Binder substitutions against a rhodanese domain-containing protein

The target is a rhodanese domain-containing protein from Hyphomicrobiales.

Target sequence: MAAGAMLGGAAQGARPAAAAPDTALPKSKQTVLGLYMTPRETAETMAKEGKKTLFVDVRTRGEMMFTGWAPAIDGHVPFVDVTEFWDWDDKEGRYRLEAHPTFSQDVGRLLAAKGLAKTDRVIVMCRSGDRSARAVDKLAEAGFTQVYSQHEGFEGDLAADGRRSVNGWKNAGLPWTFKPDKAKFYLGNR

Starting minibinder: QDEDSFSSWFNNHEMYEKLRAAVRELVDNGDPAGLRRLLDQASGNPIFREMFAVALLSIFEDDEQ

Modelled complex:
Amino acid sequence: MAAGAMLGGAAQGARPAAAAPDTALPKSKQTVLGLYMTPRETAETMAKEGKKTLFVDVRTRGEMMFTGWAPAIDGHVPFVDVTEFWDWDDKEGRYRLEAHPTFSQDVGRLLAAKGLAKTDRVIVMCRSGDRSARAVDKLAEAGFTQVYSQHEGFEGDLAADGRRSVNGWKNAGLPWTFKPDKAKFYLGNR
Amino acid sequence: QDEDSFSSWFNNHEMYEKLRAAVRELVDNGDPAGLRRLLDQASGNPIFREMFAVALLSIFEDDEQ
Repeated sequence: MAAGAMLGGAAQGARPAAAAPDTALPKSKQTVLGLYMTPRETAETMAKEGKKTLFVDVRTRGEMMFTGWAPAIDGHVPFVDVTEFWDWDDKEGRYRLEAHPTFSQDVGRLLAAKGLAKTDRVIVMCRSGDRSARAVDKLAEAGFTQVYSQHEGFEGDLAADGRRSVNGWKNAGLPWTFKPDKAKFYLGNR
Repeated sequence: QDEDSFSSWFNNHEMYEKLRAAVRELVDNGDPAGLRRLLDQASGNPIFREMFAVALLSIFEDDEQ
């Protein structure tokens, strides 16, 4: 067993197996750290290890209000949201979204309030896995070392008929609600 | 009155789903007059505007461009 044995040969076989989860996801849902969870794995993690895990929803405030949310989250910090004056994005055909300027800092506040450090597990969920992948990468840049993207999101992917009926937290039958919770919702100046 | 017609958590979701379907149809059919009417309604109704913004966001893939 040559150099491959010291890391490569048997590890080369393991590399295809380890790479399969990363390459099974669309590029838009892949993250630098390559750490992922499904909705069910997230729910199980929170049930068993919730005191040592931060679970954050990063969807817009409107999405939280009108499409529901998971009580299992510790808090809500929008990664992007509509602009203060509701600017229209002609190219995208919708209201313009802008990055939340204090995103990593606000996630850090939730972490600290729970008695956790940047080296502890953080799970990030958005609508369908794309924004959470970008949010996770932003957190990794800020020094978070165990950030997972819940890669199916809350509502999941679009089906061919335009419904979000394929995957995601809601379609997995996990607990969710429309009842607002002031303690968990982002209440910034937006 | 504190928005009882829109503060029902379950009913808001049902209204959202209906709005989402209507917005999807307008976009698919290329009905700019219909979309303009919804934009005008959103200007006069903050709760509707939030719901409309979510509907518009939901009918497209996230930043797949």

Every structure and outcome here is a computed prediction, untested by experiment.

Round 1. Problem: Binder Ala53 rests against target Tyr95, and Ile59 grazes target Leu158. What are A53S and I59L likely to do to binding? Solution: Likely nothing, so the starting sequence remains the working design. Ser53 keeps Tyr95 and adds target Trp86, while Leu59 stays peripheral. Both substitutions roughly preserve size, which may explain the tolerance.

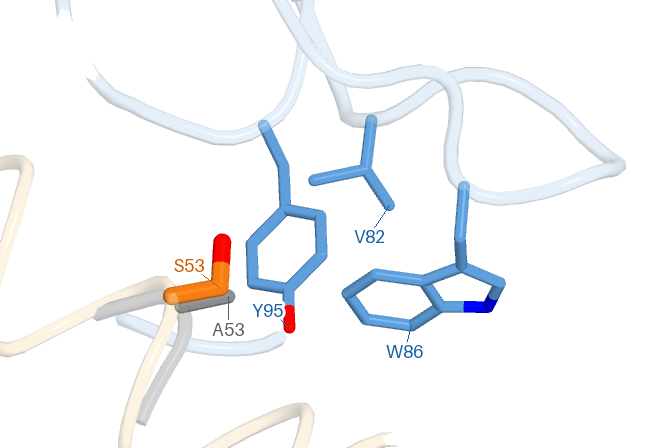
A53S near target Val82, Trp86 and Tyr95, with the old side chain gray, the new one orange and target residues blue. In every panel, a dashed line is a polar contact in that particular model; the text counts only contacts that most of the models share.

Round 2. Problem: Binder Leu57 packs against target Glu63 and Arg94, and Asp63 lies near the similarly charged target Asp130. True or false: L57Y with D63H is predicted to favor binding. Solution: False; the pair is predicted to disfavor it and is dropped. Tyr57 hydrogen-bonds to target Arg131 but loses leucine's backbone bond to target Arg127, while His63 makes no lasting contact. The larger ring may fit awkwardly, though either substitution could be responsible.

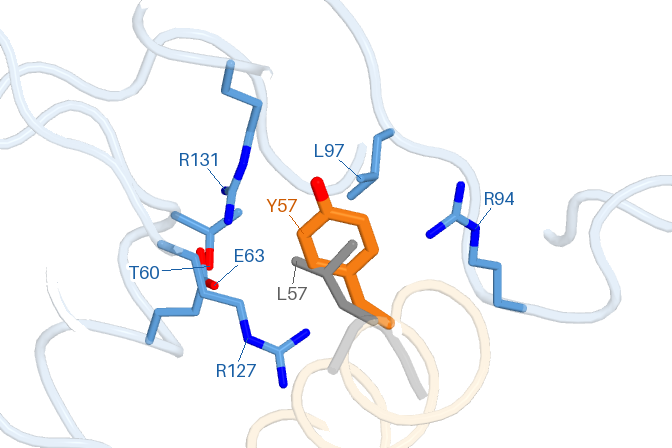
L57Y among target Glu63, Arg94, Leu97, Arg127 and Arg131.

Round 3. Problem: Binder Arg20 hydrogen-bonds to the backbone of target Gly162, and Glu61 leans on target Leu158. Does predicted binding get worse or better with R20K and E61L? Solution: Much worse, most likely, and neither is kept. The variant has no reliable placement on the target. Removing an acid near the target's arginines may hurt, but its effect cannot be separated from that of Lys20.

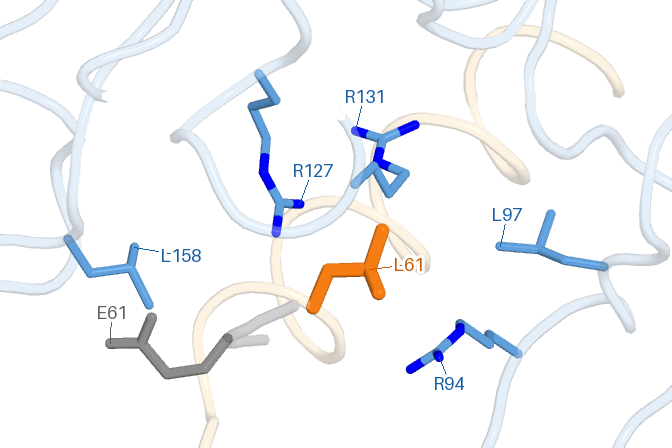
E61L, overlaid on the earlier pose, near target Arg127, Arg131 and Leu158.

Round 4. Problem: Binder Arg20 sits near target Gly162 and Arg164, while Leu56 nestles against target Trp88, Arg94 and Tyr95. How would you characterise the impact of R20E and L56H on the bound state? Solution: It is predicted to be greatly destabilised, so both are discarded. Glu20 holds no steady contact. His56 bonds to the backbone of target Gly93 but leaves both aromatic rings, suggesting that a polar side chain suits this patch poorly.

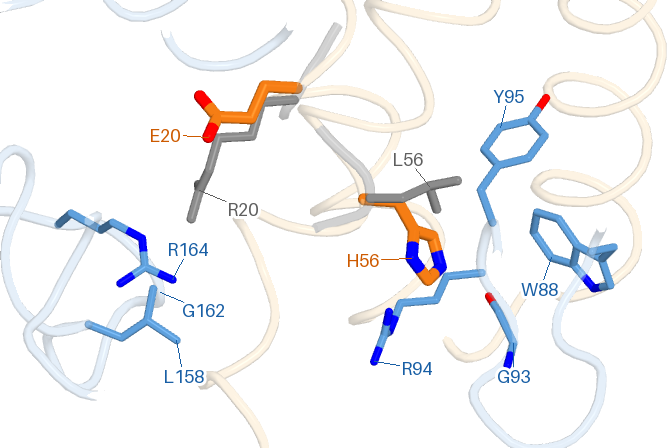
L56H and R20E with target Trp88, Gly93, Arg94, Tyr95, Gly162 and Arg164.

Round 5. Problem: Binder Phe52 lies against target Tyr95, and the backbone of Phe60 bonds to target Arg127 and Arg164. What are F52R and F60W likely to do to binding? Solution: Likely diminish it sharply; the working design stands. No dependable pose emerges. Putting a charge into an aromatic contact could be costly, as could the bulkier tryptophan.

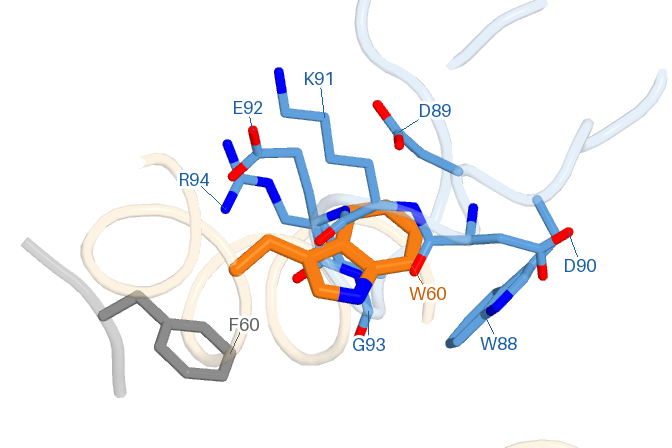
F60W, overlaid on the earlier pose, beside target residues Trp88 through Arg94.

Round 6. Problem: Binder Val54 sits against target Gly62 and Glu63, and Asp62 forms salt bridges with target Arg127 and Arg131. True or false: V54T with D62K is predicted to favor binding. Solution: False; predicted binding is about unchanged, and neither is adopted. Thr54, shaped like valine, keeps the same partners. Lys62 loses the salt bridges, but binder Asp63 now pairs with Arg127, perhaps compensating.

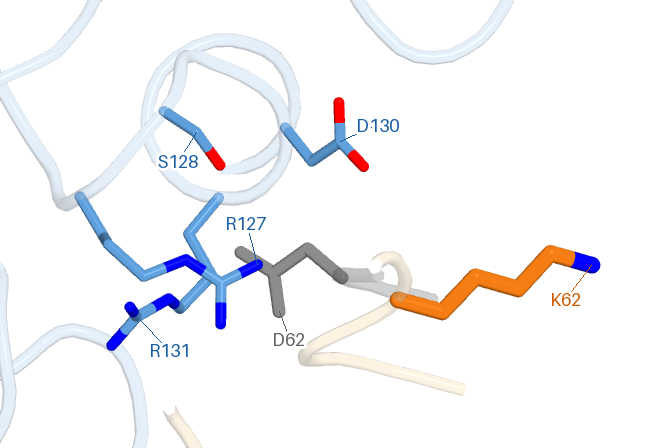
D62K near target Arg127, Ser128, Asp130 and Arg131.

Round 7. Problem: Binder Tyr16, in the first helix, covers target Phe66 and Thr67, while Ile47 brushes Phe66. Does predicted binding get worse or better with Y16R and I47V? Solution: Far worse, most likely, so both are set aside. The model cannot place the variant confidently. Losing the aromatic cover on Phe66 is a plausible cause, although the smaller Val47 may contribute.

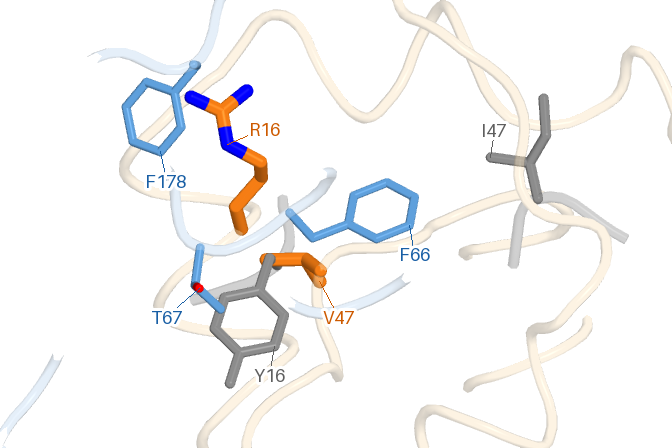
Y16R and I47V, overlaid on the earlier pose, with target Phe66, Thr67 and Phe178.

Round 8. Problem: Binder Leu57, in the third helix, contacts target Glu63, Arg94 and Arg127. How would you characterise the impact of L57K on the bound state? Solution: It is severely destabilised in the prediction, and leucine stays. No trustworthy pose remains. Lysine probably pays for bringing a positive charge between arginines, at a site that seems to prefer a compact nonpolar group.

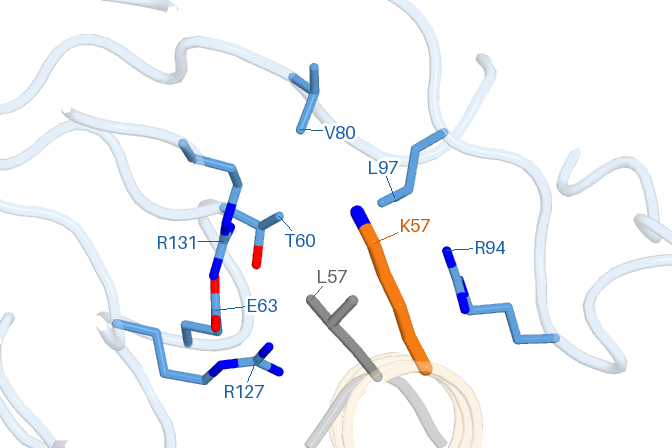
L57K, overlaid on the earlier pose, among target Glu63, Arg94, Leu97, Arg127 and Arg131.

Round 9. Problem: Binder Val54 meets the target helix bearing Gly62 and Glu63. What is V54A likely to do to binding? Solution: Likely diminish it greatly, so it is rejected. Ala54 reaches only Gly62, the binder shifts, and its Leu57 also leaves target Glu63. Alanine seems too small to brace the helices against each other.

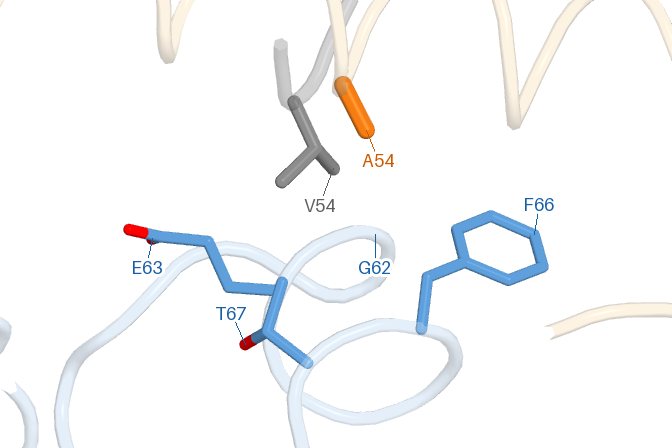
V54A facing target Gly62, Glu63, Phe66 and Thr67.

Round 10. Problem: Binder Glu64, near the chain's end, has no persistent target contact. True or false: E64A is predicted to favor binding. Solution: False; it is predicted to disfavor binding and is not kept. Ala64 makes no steady contact either, yet the pose moves and binder Arg20 loses its bond to target Gly162. Local contacts do not explain this.

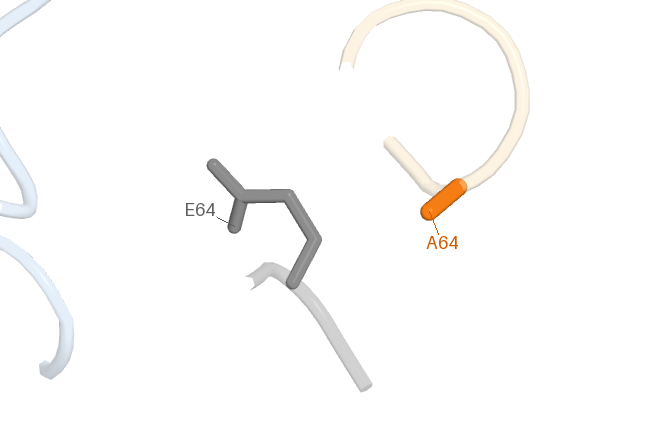
E64A, with the old binder overlaid on the new pose and no target residue close enough to draw.

Round 11. Problem: Binder Glu64 again starts without a steady partner. Does predicted binding get worse or better with E64S? Solution: Most likely neither, and glutamate stays. Ser64 also lacks a partner, while binder Asp62 trades its salt bridge with target Arg131 for a hydrogen bond to target Ser128. Polarity may matter more than charge here, though the evidence is thin.

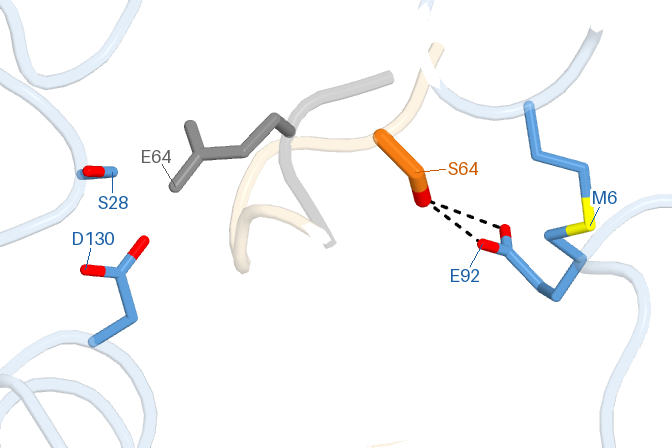
E64S with target Met6, Ser28, Glu92 and Asp130.

Round 12. Problem: Binder Val54 packs against target Gly62 and Glu63. How would you characterise the impact of V54I on the bound state? Solution: It is predicted to be strongly destabilised, and the working design is unchanged. The variant finds no convincing pose. With alanine also disfavored and threonine tolerated in round 6, the space appears to be valine-sized.

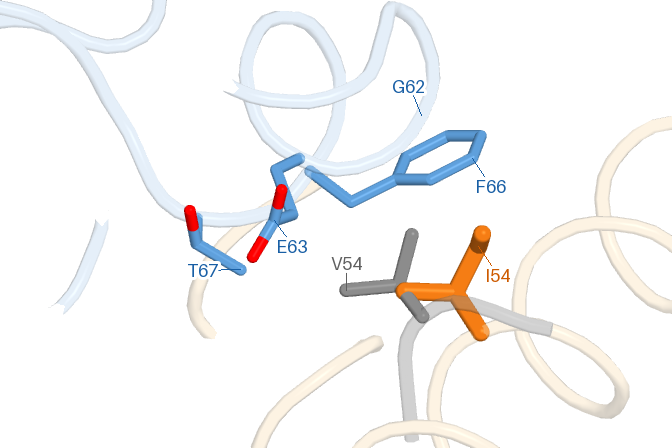
V54I facing target Gly62, Glu63, Phe66 and Thr67.

Round 13. Problem: Binder Ile47 only skims target Phe66. What is I47L likely to do to binding? Solution: Likely nothing, so it is not carried forward. Leu47 packs more fully against the ring, but one nonpolar isomer seems as good as the other at this edge.

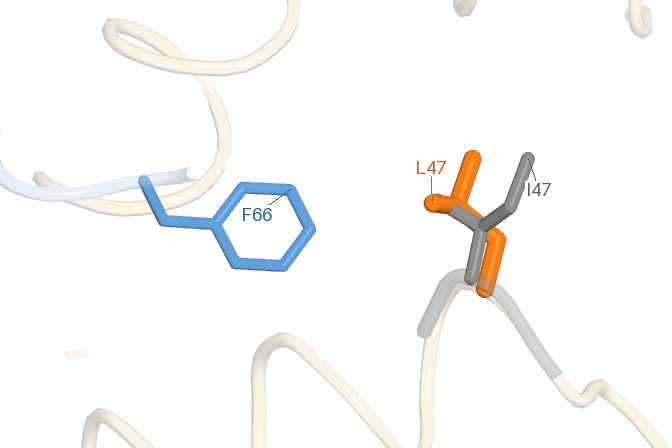
I47L beside target Phe66.

Round 14. Problem: Binder Ala42, in the second helix, grazes target Tyr95, and Met51 presses on target Phe66. True or false: A42I with M51L is predicted to favor binding. Solution: False; the pair is predicted to disfavor it heavily and is dropped. The bound arrangement becomes uncertain. Isoleucine may crowd a small space, or branched leucine may fit Phe66 less well than flexible methionine.

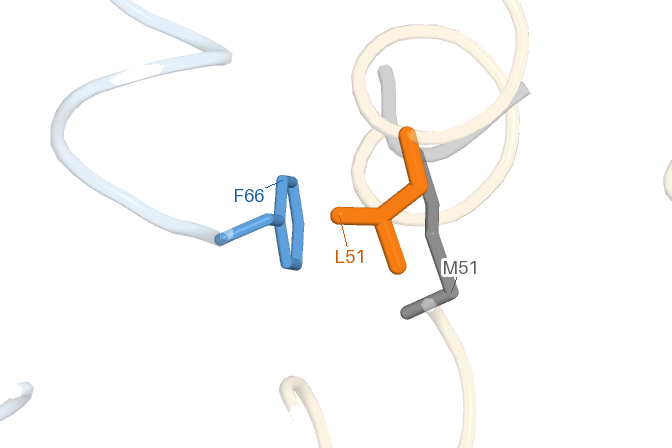
M51L, overlaid on the earlier pose, beside target Phe66.

Round 15. Problem: Binder Ser58 bonds through its backbone to target Arg164. Does predicted binding get worse or better with S58Q? Solution: Better, most likely, and this becomes the working design. Gln58 hydrogen-bonds to target Glu63 and Glu155, packs against Glu63 and target Arg127, and shifts its backbone bond to Arg127. The longer amide apparently reaches acids that serine cannot. Binder Arg20 loses its bond to target Gly162, so that bond seems dispensable.

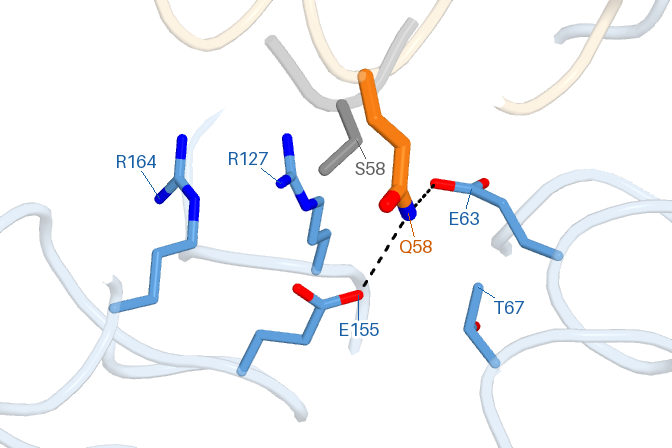
S58Q among target Glu63, Thr67, Arg127, Glu155 and Arg164.

Round 16. Problem: Binder Phe60 now rests on target Arg94, while Asp62 forms salt bridges with target Arg127 and Arg164. How would you characterise the impact of F60W and D62Q on the bound state? Solution: It is predicted to be greatly destabilised, so neither is retained. Trp60 leaves Arg94, bonding to Arg127 through its backbone, and neutral Gln62 cannot form salt bridges. Either loss could matter, though F60W also featured in the steep decline of round 5.

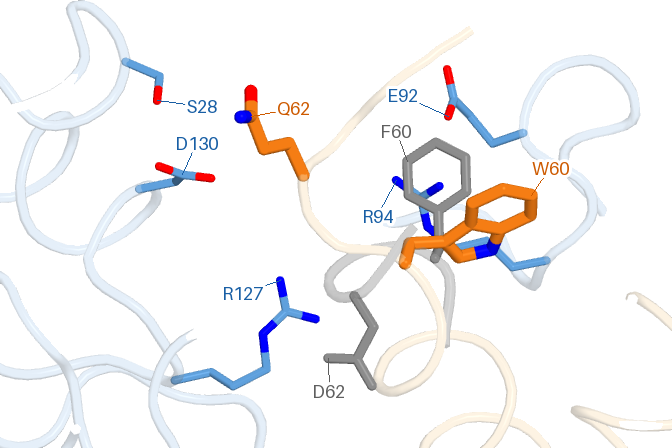
D62Q and F60W, with the old binder overlaid on the new pose, near target Glu92, Arg94, Arg127 and Asp130.

Round 17. Problem: Binder Arg49 lies across target Trp86 and Tyr95, and Phe60 against target Arg94. What are R49Y and F60L likely to do to binding? Solution: Likely diminish it sharply; both are discarded. Tyr49 hardly reaches Trp86, Leu60 only brushes Arg94, and binder Leu39 and Phe52 lose target Trp88 and Tyr95 respectively. Both original contacts pair an arginine with an aromatic surface, a favorable arrangement that the substitutions probably disrupt.

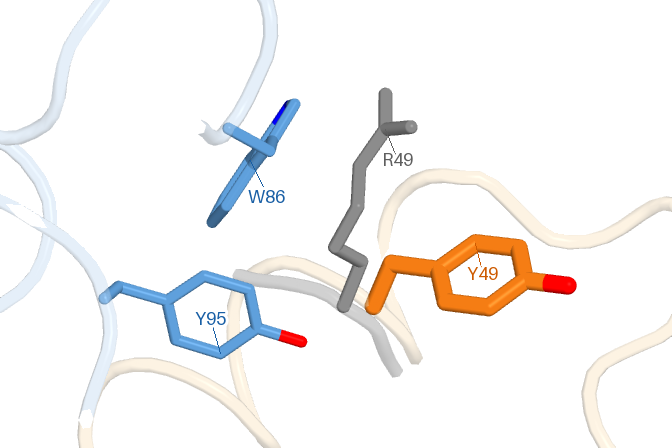
R49Y beside target Trp86 and Tyr95.

Round 18. Problem: Binder Glu50 lies against target Phe66 and Trp86, and Val54 against target Gly62 and Glu63. True or false: E50L with V54T is predicted to favor binding. Solution: True, and both join S58Q in the working design. Leu50 keeps both rings and adds Gly62, Thr54 keeps valine's partners, and binder Leu39 gains target Tyr95. Leucine plausibly suits these aromatics better than an acid does, but neither substitution is tested alone.

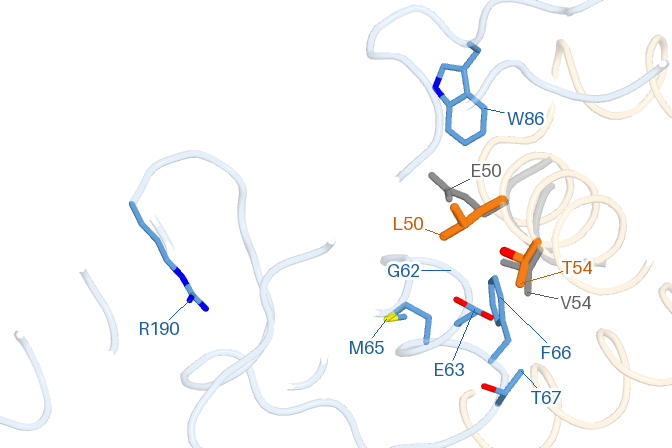
E50L and V54T with target Gly62, Glu63, Met65, Phe66, Thr67 and Trp86.

The best design overall carries E50L, V54T and S58Q and is predicted to bind far better than the starting minibinder, with a confidently modelled interface.

Final sequence: QDEDSFSSWFNNHEMYEKLRAAVRELVDNGDPAGLRRLLDQASGNPIFRLMFATALLQIFEDDEQ

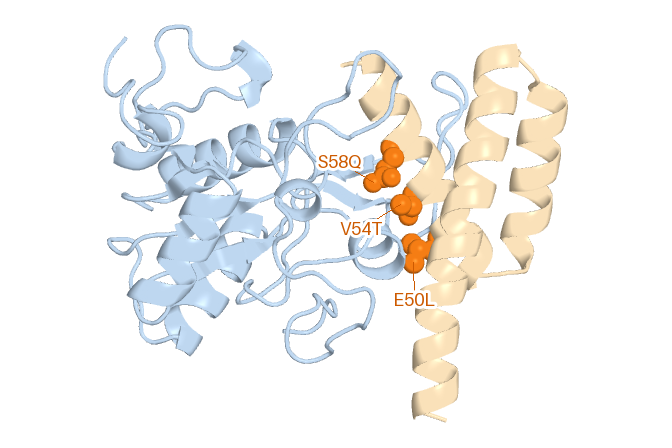
The final complex, with the target pale blue, the binder pale orange and side chains that differ from the start as orange spheres.

The predictions favor a binder that covers the target's aromatic residues with nonpolar surface. Binder Tyr16, Leu50 and Met51 surround target Phe66. Binder Leu39, Arg49, Phe52 and Leu56 cover target Trp86, Trp88 and Tyr95, while Trp9, Phe10 and His13 meet the target stretch from Phe178 to Pro180.

Along the binder's third helix, the predictions favor a valine-sized residue at 54, leucine at 57, and a long neutral hydrogen-bonding side chain at 58 to reach target Glu63 and Glu155. Phe60 rests on target Arg94, and the acids at binder positions 61 and 62 complement target Arg127, Arg131 and Arg164.

The clearest things to avoid are alanine or isoleucine at binder position 54, lysine at 57 and, less severely, alanine at 64. Replacing binder Tyr16, Arg20, Arg49, Met51, Phe52, Leu56 or Phe60 also looks risky, although that evidence comes only from paired substitutions.